# Nanobody edits at the conserved serine of an acyl carrier protein

A serine at the start of a helix is the landmark of this binding site. The target is an acyl carrier protein from Sphingomonadales, a member of a family that carries its phosphopantetheine arm on this conserved residue. The binder is a nanobody of 114 residues. All structures and outcomes described here are computed predictions, and none comes from an assay.

Target sequence: MGRLSEAEVEDTVRAVLRDVLAISEDRMAAFGDETELFGALPEFDSLAVAGVLTELEDRLGILIEDDEVDGDMLATFGALTRFAVARVGV

Starting nanobody: QVQLQESGGGLVQAGGSLRLSCAASGSDISKRMIGWYRQAPGKQREFVAISLGGAINYAGSVKGRFTISRDNAKNTVYLQMNSLEPEDTAVYYCNVLKGLDLYWGQGTQVTVSA

The two are predicted to dock like this:
């Protein structure tokens, strides 16, 4: 059983955001560690957040608990990626 | 079990204001993601406003006219709607994210006449 690399997790997070938020490839290519998500993207509403978290659980095989969902983990692309990396490593 | 009850809807003339309330029971919503959506006849439910912590986002069509706020002591979220237009006519729903599931209220009707 191989561990996903941080790059592979980041690629998955990017794909989930693209797929759930219907963001163009050009916009997704510009996402970096500091790109703001919640509060900055009109596409990132509560339905989208629920969808993104569900897809992350499914695609990465992780469990996201109720008390782990907060504004910090959703603030930027980097923060969400770091959250996902930490869960895969567990 | 989270239950949400919207109120404050009604009939208002264009240019008017309404304040919607969303009272929650069964869970403390002070730190949870709370949103407002609306659905006009024959249309899909559309995003209006969302709040989590200090971050707030609005749909472009309502930005500058609508304001989401909270009263944590009352476990209640508000949507202040100013400069209402006929296109704002819809059933307005609030929701809360608990776990990975969204819980919705029954909705309150807002009707804006020309």

Numbering is sequential along each chain and follows no antibody scheme. The serine is target S46, flanked by D45 and L47. In the starting model, binder Y37 and N95 hydrogen bond to it, while M33, I50 and L102 lie against it. On one side, CDR2 covers target F38. On the other, CDR3 reaches along the helix to target L53 and E57. Binder R32 forms a salt bridge with target D66.

Each variant is built from the best design so far, called the parent, and compared with it.

## S to L at position 51

Changing S to L at position 51, in CDR2, has a neutral predicted effect. Both side chains only graze target F38, so the added hydrophobic bulk finds little to cover. Elsewhere, binder N57 gains contact with target F38 and the F44 backbone, while CDR3 and the framework lose some contact with the helix. The parent is retained.

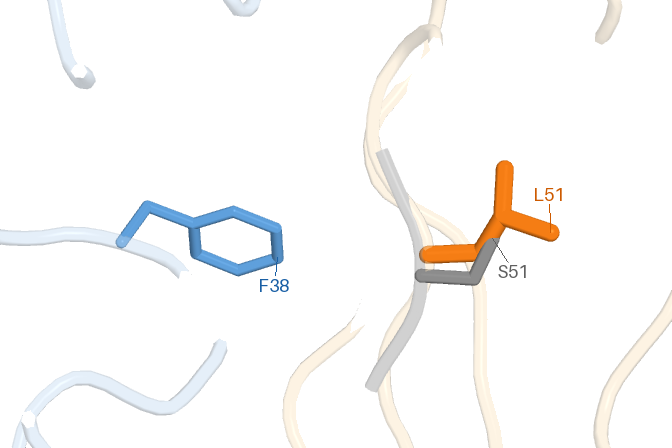
S to L at position 51 beside target F38, with the old side chain in gray, the new one in orange and the target in blue. Here and below, any dashes link polar atoms that lie close in one sampled model; the text counts only contacts that most of the models share.

## L to T at position 52

The predicted effect of L to T at position 52 is negative. In the parent, this CDR2 leucine rests against target F38, D70 and G71. The threonine variant cannot be placed reliably, so its contacts are unknown. A shorter, more polar side chain plausibly fails to span the space between the aromatic ring and the neighboring loop. Leucine stays.

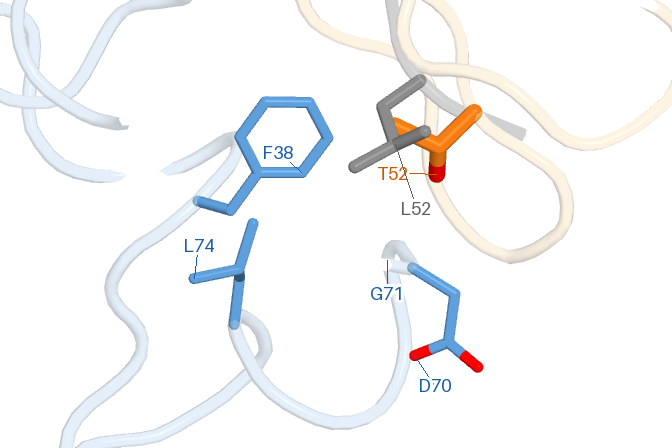
L to T at position 52, with target F38, D70, G71 and L74.

## L to Y at position 100

For L to Y at position 100, in CDR3, the predicted effect is negative. Leucine contacts target L53, E57 and I64. Tyrosine keeps L53 and E57 and adds a hydrogen bond to the glutamate, but loses I64. Binder Y37 also loses its bond to the target L47 backbone. The ring may fit this surface poorly, and an exposed hydrogen bond, which competes with water, may repay little. The edit is discarded.

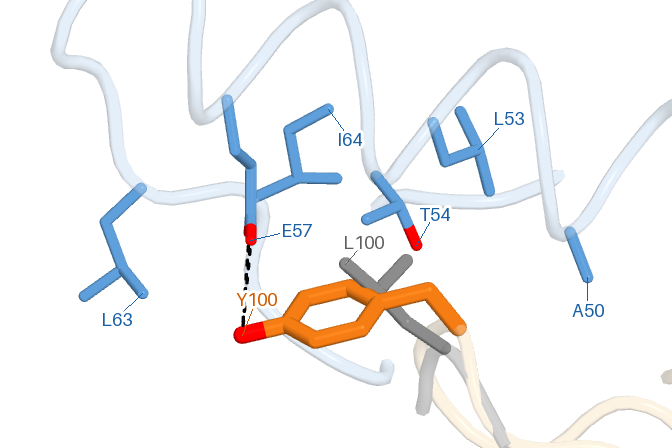
L to Y at position 100, near target L53, T54, E57 and I64.

## M to L at position 33

M to L at position 33, in CDR1, has a positive predicted effect. Methionine touches target F38, S46 and V49, whereas leucine in this model touches only S46 and V49. Binder Y37 trades a hydrogen bond to S46 for close contact, and W104 loses target L47. These contacts do not explain the gain, although leucine is less flexible and may cost less to hold in place. This variant becomes the parent.

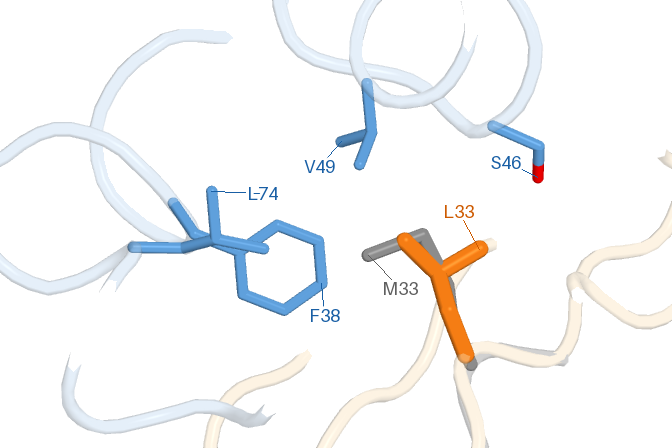
M to L at position 33, with target F38, S46, V49 and L74.

## L to I at position 33, N to S at position 95, G to N at position 99

Combining L to I at position 33, N to S at position 95 and G to N at position 99 gives a strongly negative predicted effect. Binder I33 keeps target V49 but loses S46. In CDR3, the shorter S95 only brushes S46, where asparagine makes a hydrogen bond, and N99 preserves the backbone bond to target D66. Loosened contact around the serine is a reasonable explanation, but no edit can be blamed individually. None is kept.

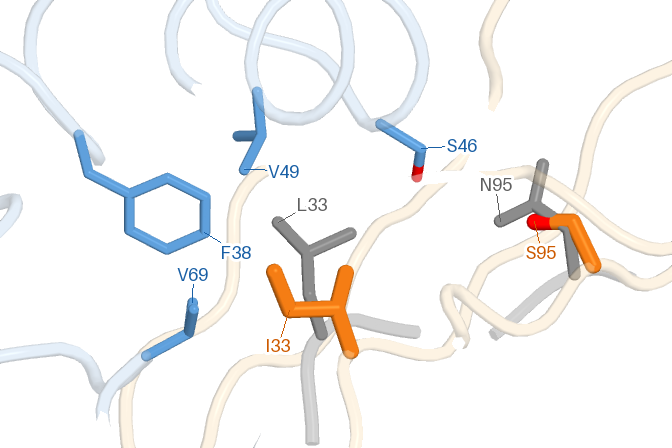
L to I at position 33 and N to S at position 95, with target F38, S46, V49 and V69.

## L to T at position 100

L to T at position 100 is predicted to be neutral. The smaller side chain keeps target L53 and gives up E57 and I64. Meanwhile, binder Y37 returns to hydrogen bonding with target S46, and W104 recovers L47. The position appears to tolerate a compact residue better than it does tyrosine. The parent keeps its leucine.

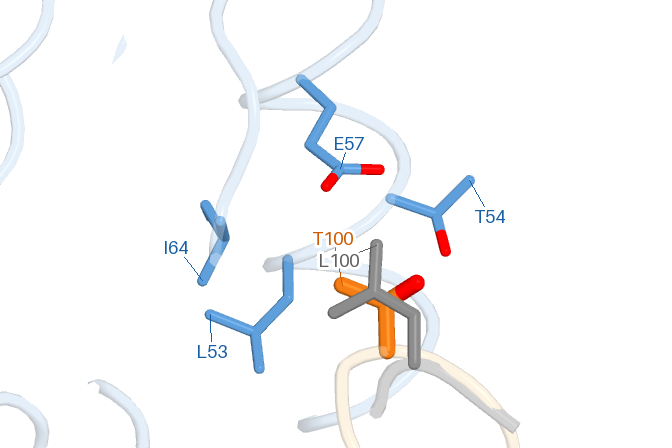
L to T at position 100, with target L53, T54, E57 and I64.

## G to N at position 35

With G to N at position 35, in CDR1, the predicted effect is positive. Glycine has no side chain and makes only marginal contact with target S46. Asparagine fits against the serine and hydrogen bonds to both its side chain and its backbone. Binder Y37 loses its close contact with S46 and its bonds to the S46 and L47 backbone. The short amide probably fills a gap while satisfying polar groups at the start of the helix. N35 is carried forward.

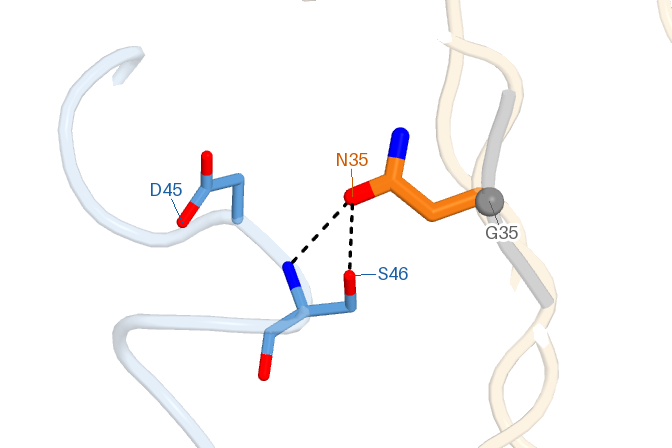
G to N at position 35, beside target D45 and S46.

## N to K at position 57

The predicted effect of N to K at position 57, in CDR2, is neutral. In the current parent, asparagine lies against target G39. Lysine keeps that contact and extends to hydrogen bond with the target L41 backbone. The new bond may be offset by the cost of restraining a long, charged side chain. The parent is unchanged.

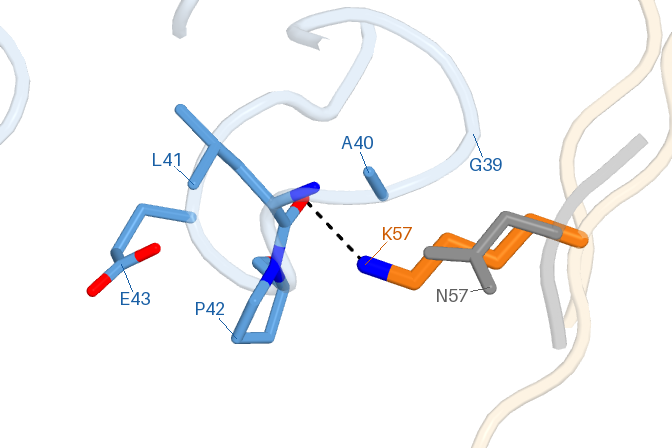
N to K at position 57, along the target loop from G39 to E43.

## L to F at position 100

L to F at position 100 has a negative predicted effect. In this parent, leucine touches target L53 and E57, and phenylalanine adds T54 and I64. Binder L97 gains target V49, but Y37 loses contact with L47. Both aromatic residues tried here disturb Y37 at L47, which suggests that a ring shifts the binder away from its preferred seat despite the local contacts it makes. The edit is dropped.

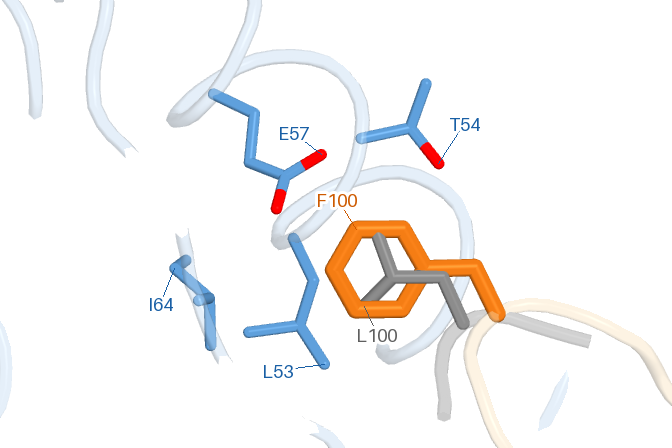
L to F at position 100, with target L53, T54, E57 and I64.

## N to H at position 95

Replacing N with H at position 95 gives a negative predicted effect. Histidine still hydrogen bonds to target S46. Binder L97 gains target V49, and K98 forms a salt bridge with D66. However, binder Y37, F47 and I50 lose contact with target L47, D45 and S46, respectively. The larger ring probably crowds the center of the interface, so asparagine is retained.

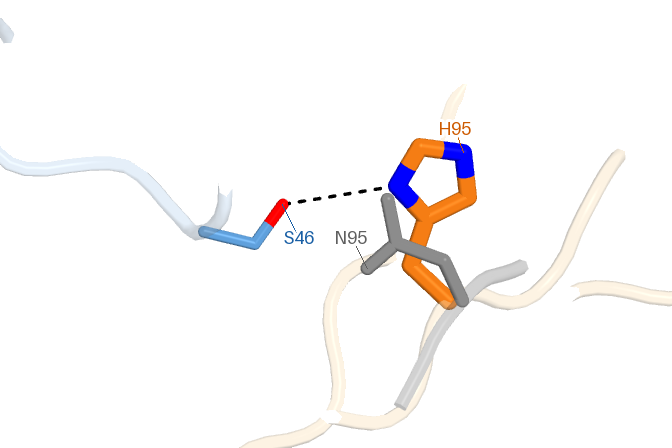
N to H at position 95, facing target S46.

## R to E at position 32, N to H at position 35, L to W at position 102

Together, R to E at position 32, N to H at position 35 and L to W at position 102 have a strongly negative predicted effect. The model gives no dependable placement for this variant. In the parent, R32 pairs with target D66, N35 bonds to S46, and L102 covers S46, L47 and A50. Glutamate could repel D66, and either ring could crowd the serine, but these possibilities cannot be separated. The parent stands.

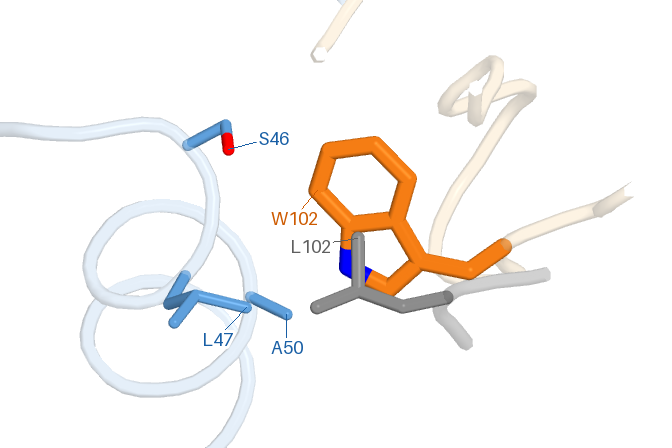
L to W at position 102, with target S46, L47 and A50.

## I to K at position 50, S to K at position 51, G to V at position 99

The predicted effect of I to K at position 50, S to K at position 51 and G to V at position 99 is strongly negative. Binder I50 lies against target F38, D45 and S46. K50 loses S46, gains F44 and bonds to the backbone of F38, L41 and F44. K51 remains peripheral, while V99 keeps the backbone bond to target D66 and leans on that residue. Binder F47 and N57 also gain loop contacts.

Burying a charge at position 50 or restricting the backbone at position 99 could outweigh these additions, though neither is tested alone here. All three edits are discarded.

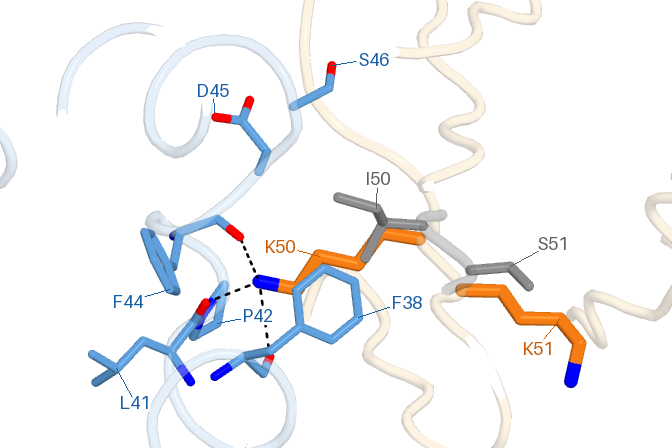
I to K at position 50 and S to K at position 51, with target F38, L41, F44, D45 and S46.

## N to K at position 57, K to I at position 98, L to T at position 100

N to K at position 57, K to I at position 98 and L to T at position 100 jointly have a positive predicted effect. Binder K57 exchanges the asparagine's contact at target G39 for contact with F38 and hydrogen bonds to the F38, L41 and F44 backbone. Its amine suits a loop offering carbonyl oxygens. In CDR3, I98 rests on target D66, which lysine only skims, and T100 reaches I64 as well as L53 and E57.

Binder L97 gains target V49. R32 swaps its salt bridge with D66 for a bond to that residue's backbone, and G99 loses its own bond to D66. The edits at positions 57 and 100 are each neutral alone, but I98 is never isolated, so the gain belongs to the combination. All three enter the parent.

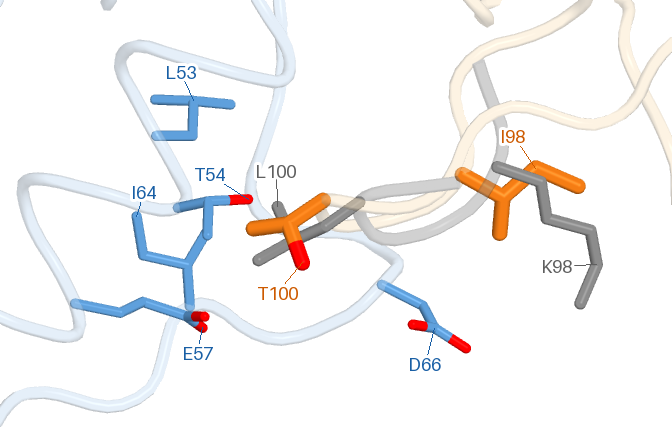
L to T at position 100 and K to I at position 98, with target L53, E57, I64 and D66.

## A to K at position 55

For A to K at position 55, in CDR2, the predicted effect is negative. Lysine keeps the alanine's contact with target F38 and adds a hydrogen bond to its backbone. However, binder K57 loses its bonds to the F38, L41 and F44 backbone. The two lysines probably compete for the same loop and repel each other. Alanine stays.

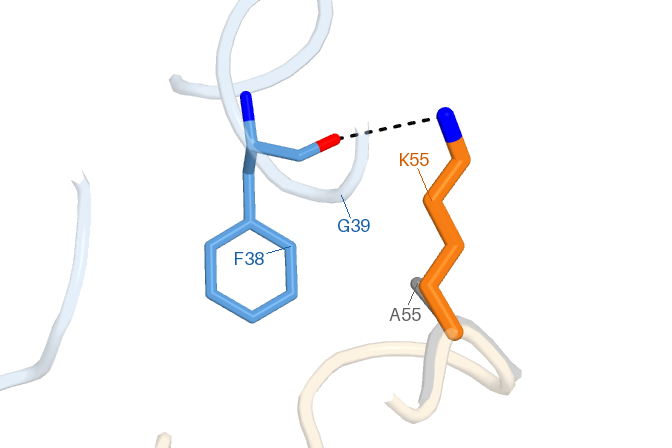
A to K at position 55, beside target F38 and G39.

## I to T at position 56

I to T at position 56, also in CDR2, has essentially no predicted effect. Neither residue makes a persistent contact with the target, which is consistent with the indifference to polarity here. The parent is retained.

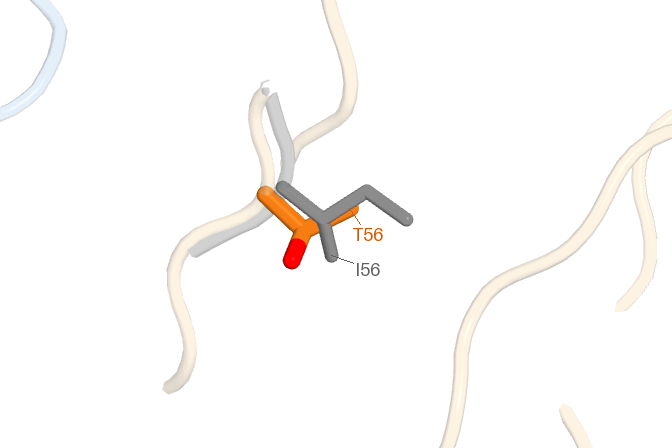
I to T at position 56, with no target residue close enough to be drawn.

## G to P at position 99

The predicted effect of G to P at position 99 is strongly negative. Glycine lightly touches target L53, E65, D66 and V69, whereas proline presses against E65 and D66. Binder R32 gains close contact with D66, but I98 loses it, and K57 loses its bonds to the target F38 and F44 backbone. CDR3 may need the small size or backbone freedom of glycine, an inference that also fits the combined variants carrying N or V here. Glycine is kept.

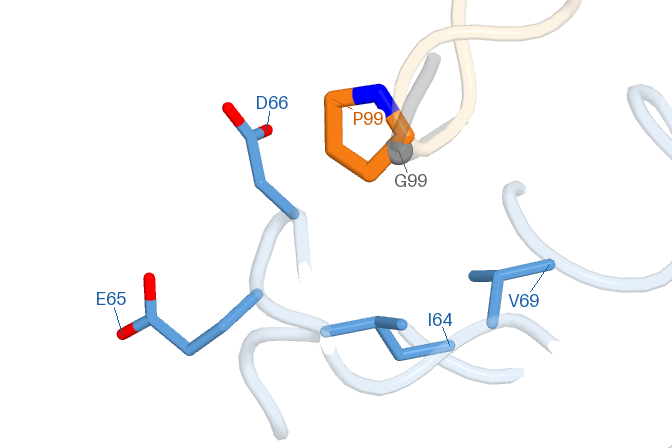
G to P at position 99, with target I64, E65, D66 and V69.

## The resulting design

The best design carries M to L at position 33, G to N at position 35, N to K at position 57, K to I at position 98 and L to T at position 100. Relative to the start, the predicted effect is strongly positive, and the interface is modelled with confidence.

Final nanobody: QVQLQESGGGLVQAGGSLRLSCAASGSDISKRLINWYRQAPGKQREFVAISLGGAIKYAGSVKGRFTISRDNAKNTVYLQMNSLEPEDTAVYYCNVLIGTDLYWGQGTQVTVSA

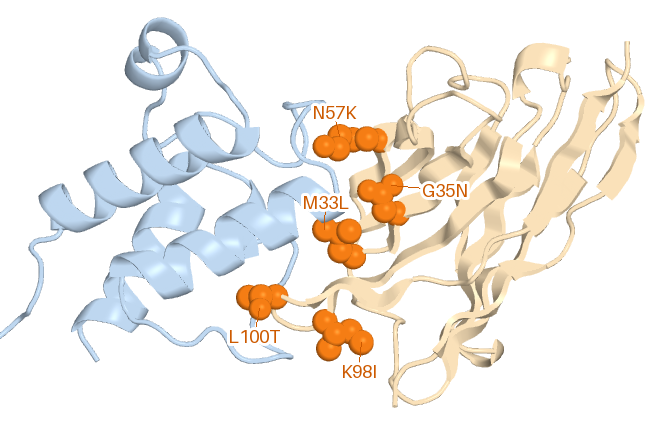
The final complex, with the target in pale blue, the binder in pale orange and side chains that differ from the start as orange spheres.

## What the predictions favor

At target S46, the predictions favor compact hydrogen-bonding side chains, namely asparagine at binder positions 35 and 95, alongside framework Y37. Aliphatic L33, I50, L97 and L102 surround this polar center and together cover target F38, L47, V49 and A50. Framework F47 and W104 lie against target D45 and L47, respectively.

At the F38 loop, the favored arrangement is binder L52, a small A55 and a single lysine at position 57 reaching the target backbone. Toward target L53 and D66, it is G99 with L or T at position 100, and I98 is supported only together with K57 and T100. Binder R32 stays in contact with D66, while positions 51 and 56 tolerate the single edits tried.

The predictions disfavor aromatic rings at positions 95 and 100, threonine at 52, a lysine at 55 beside K57, and proline at 99. Added local contacts tend not to help when they displace those already made around the serine or the F38 loop.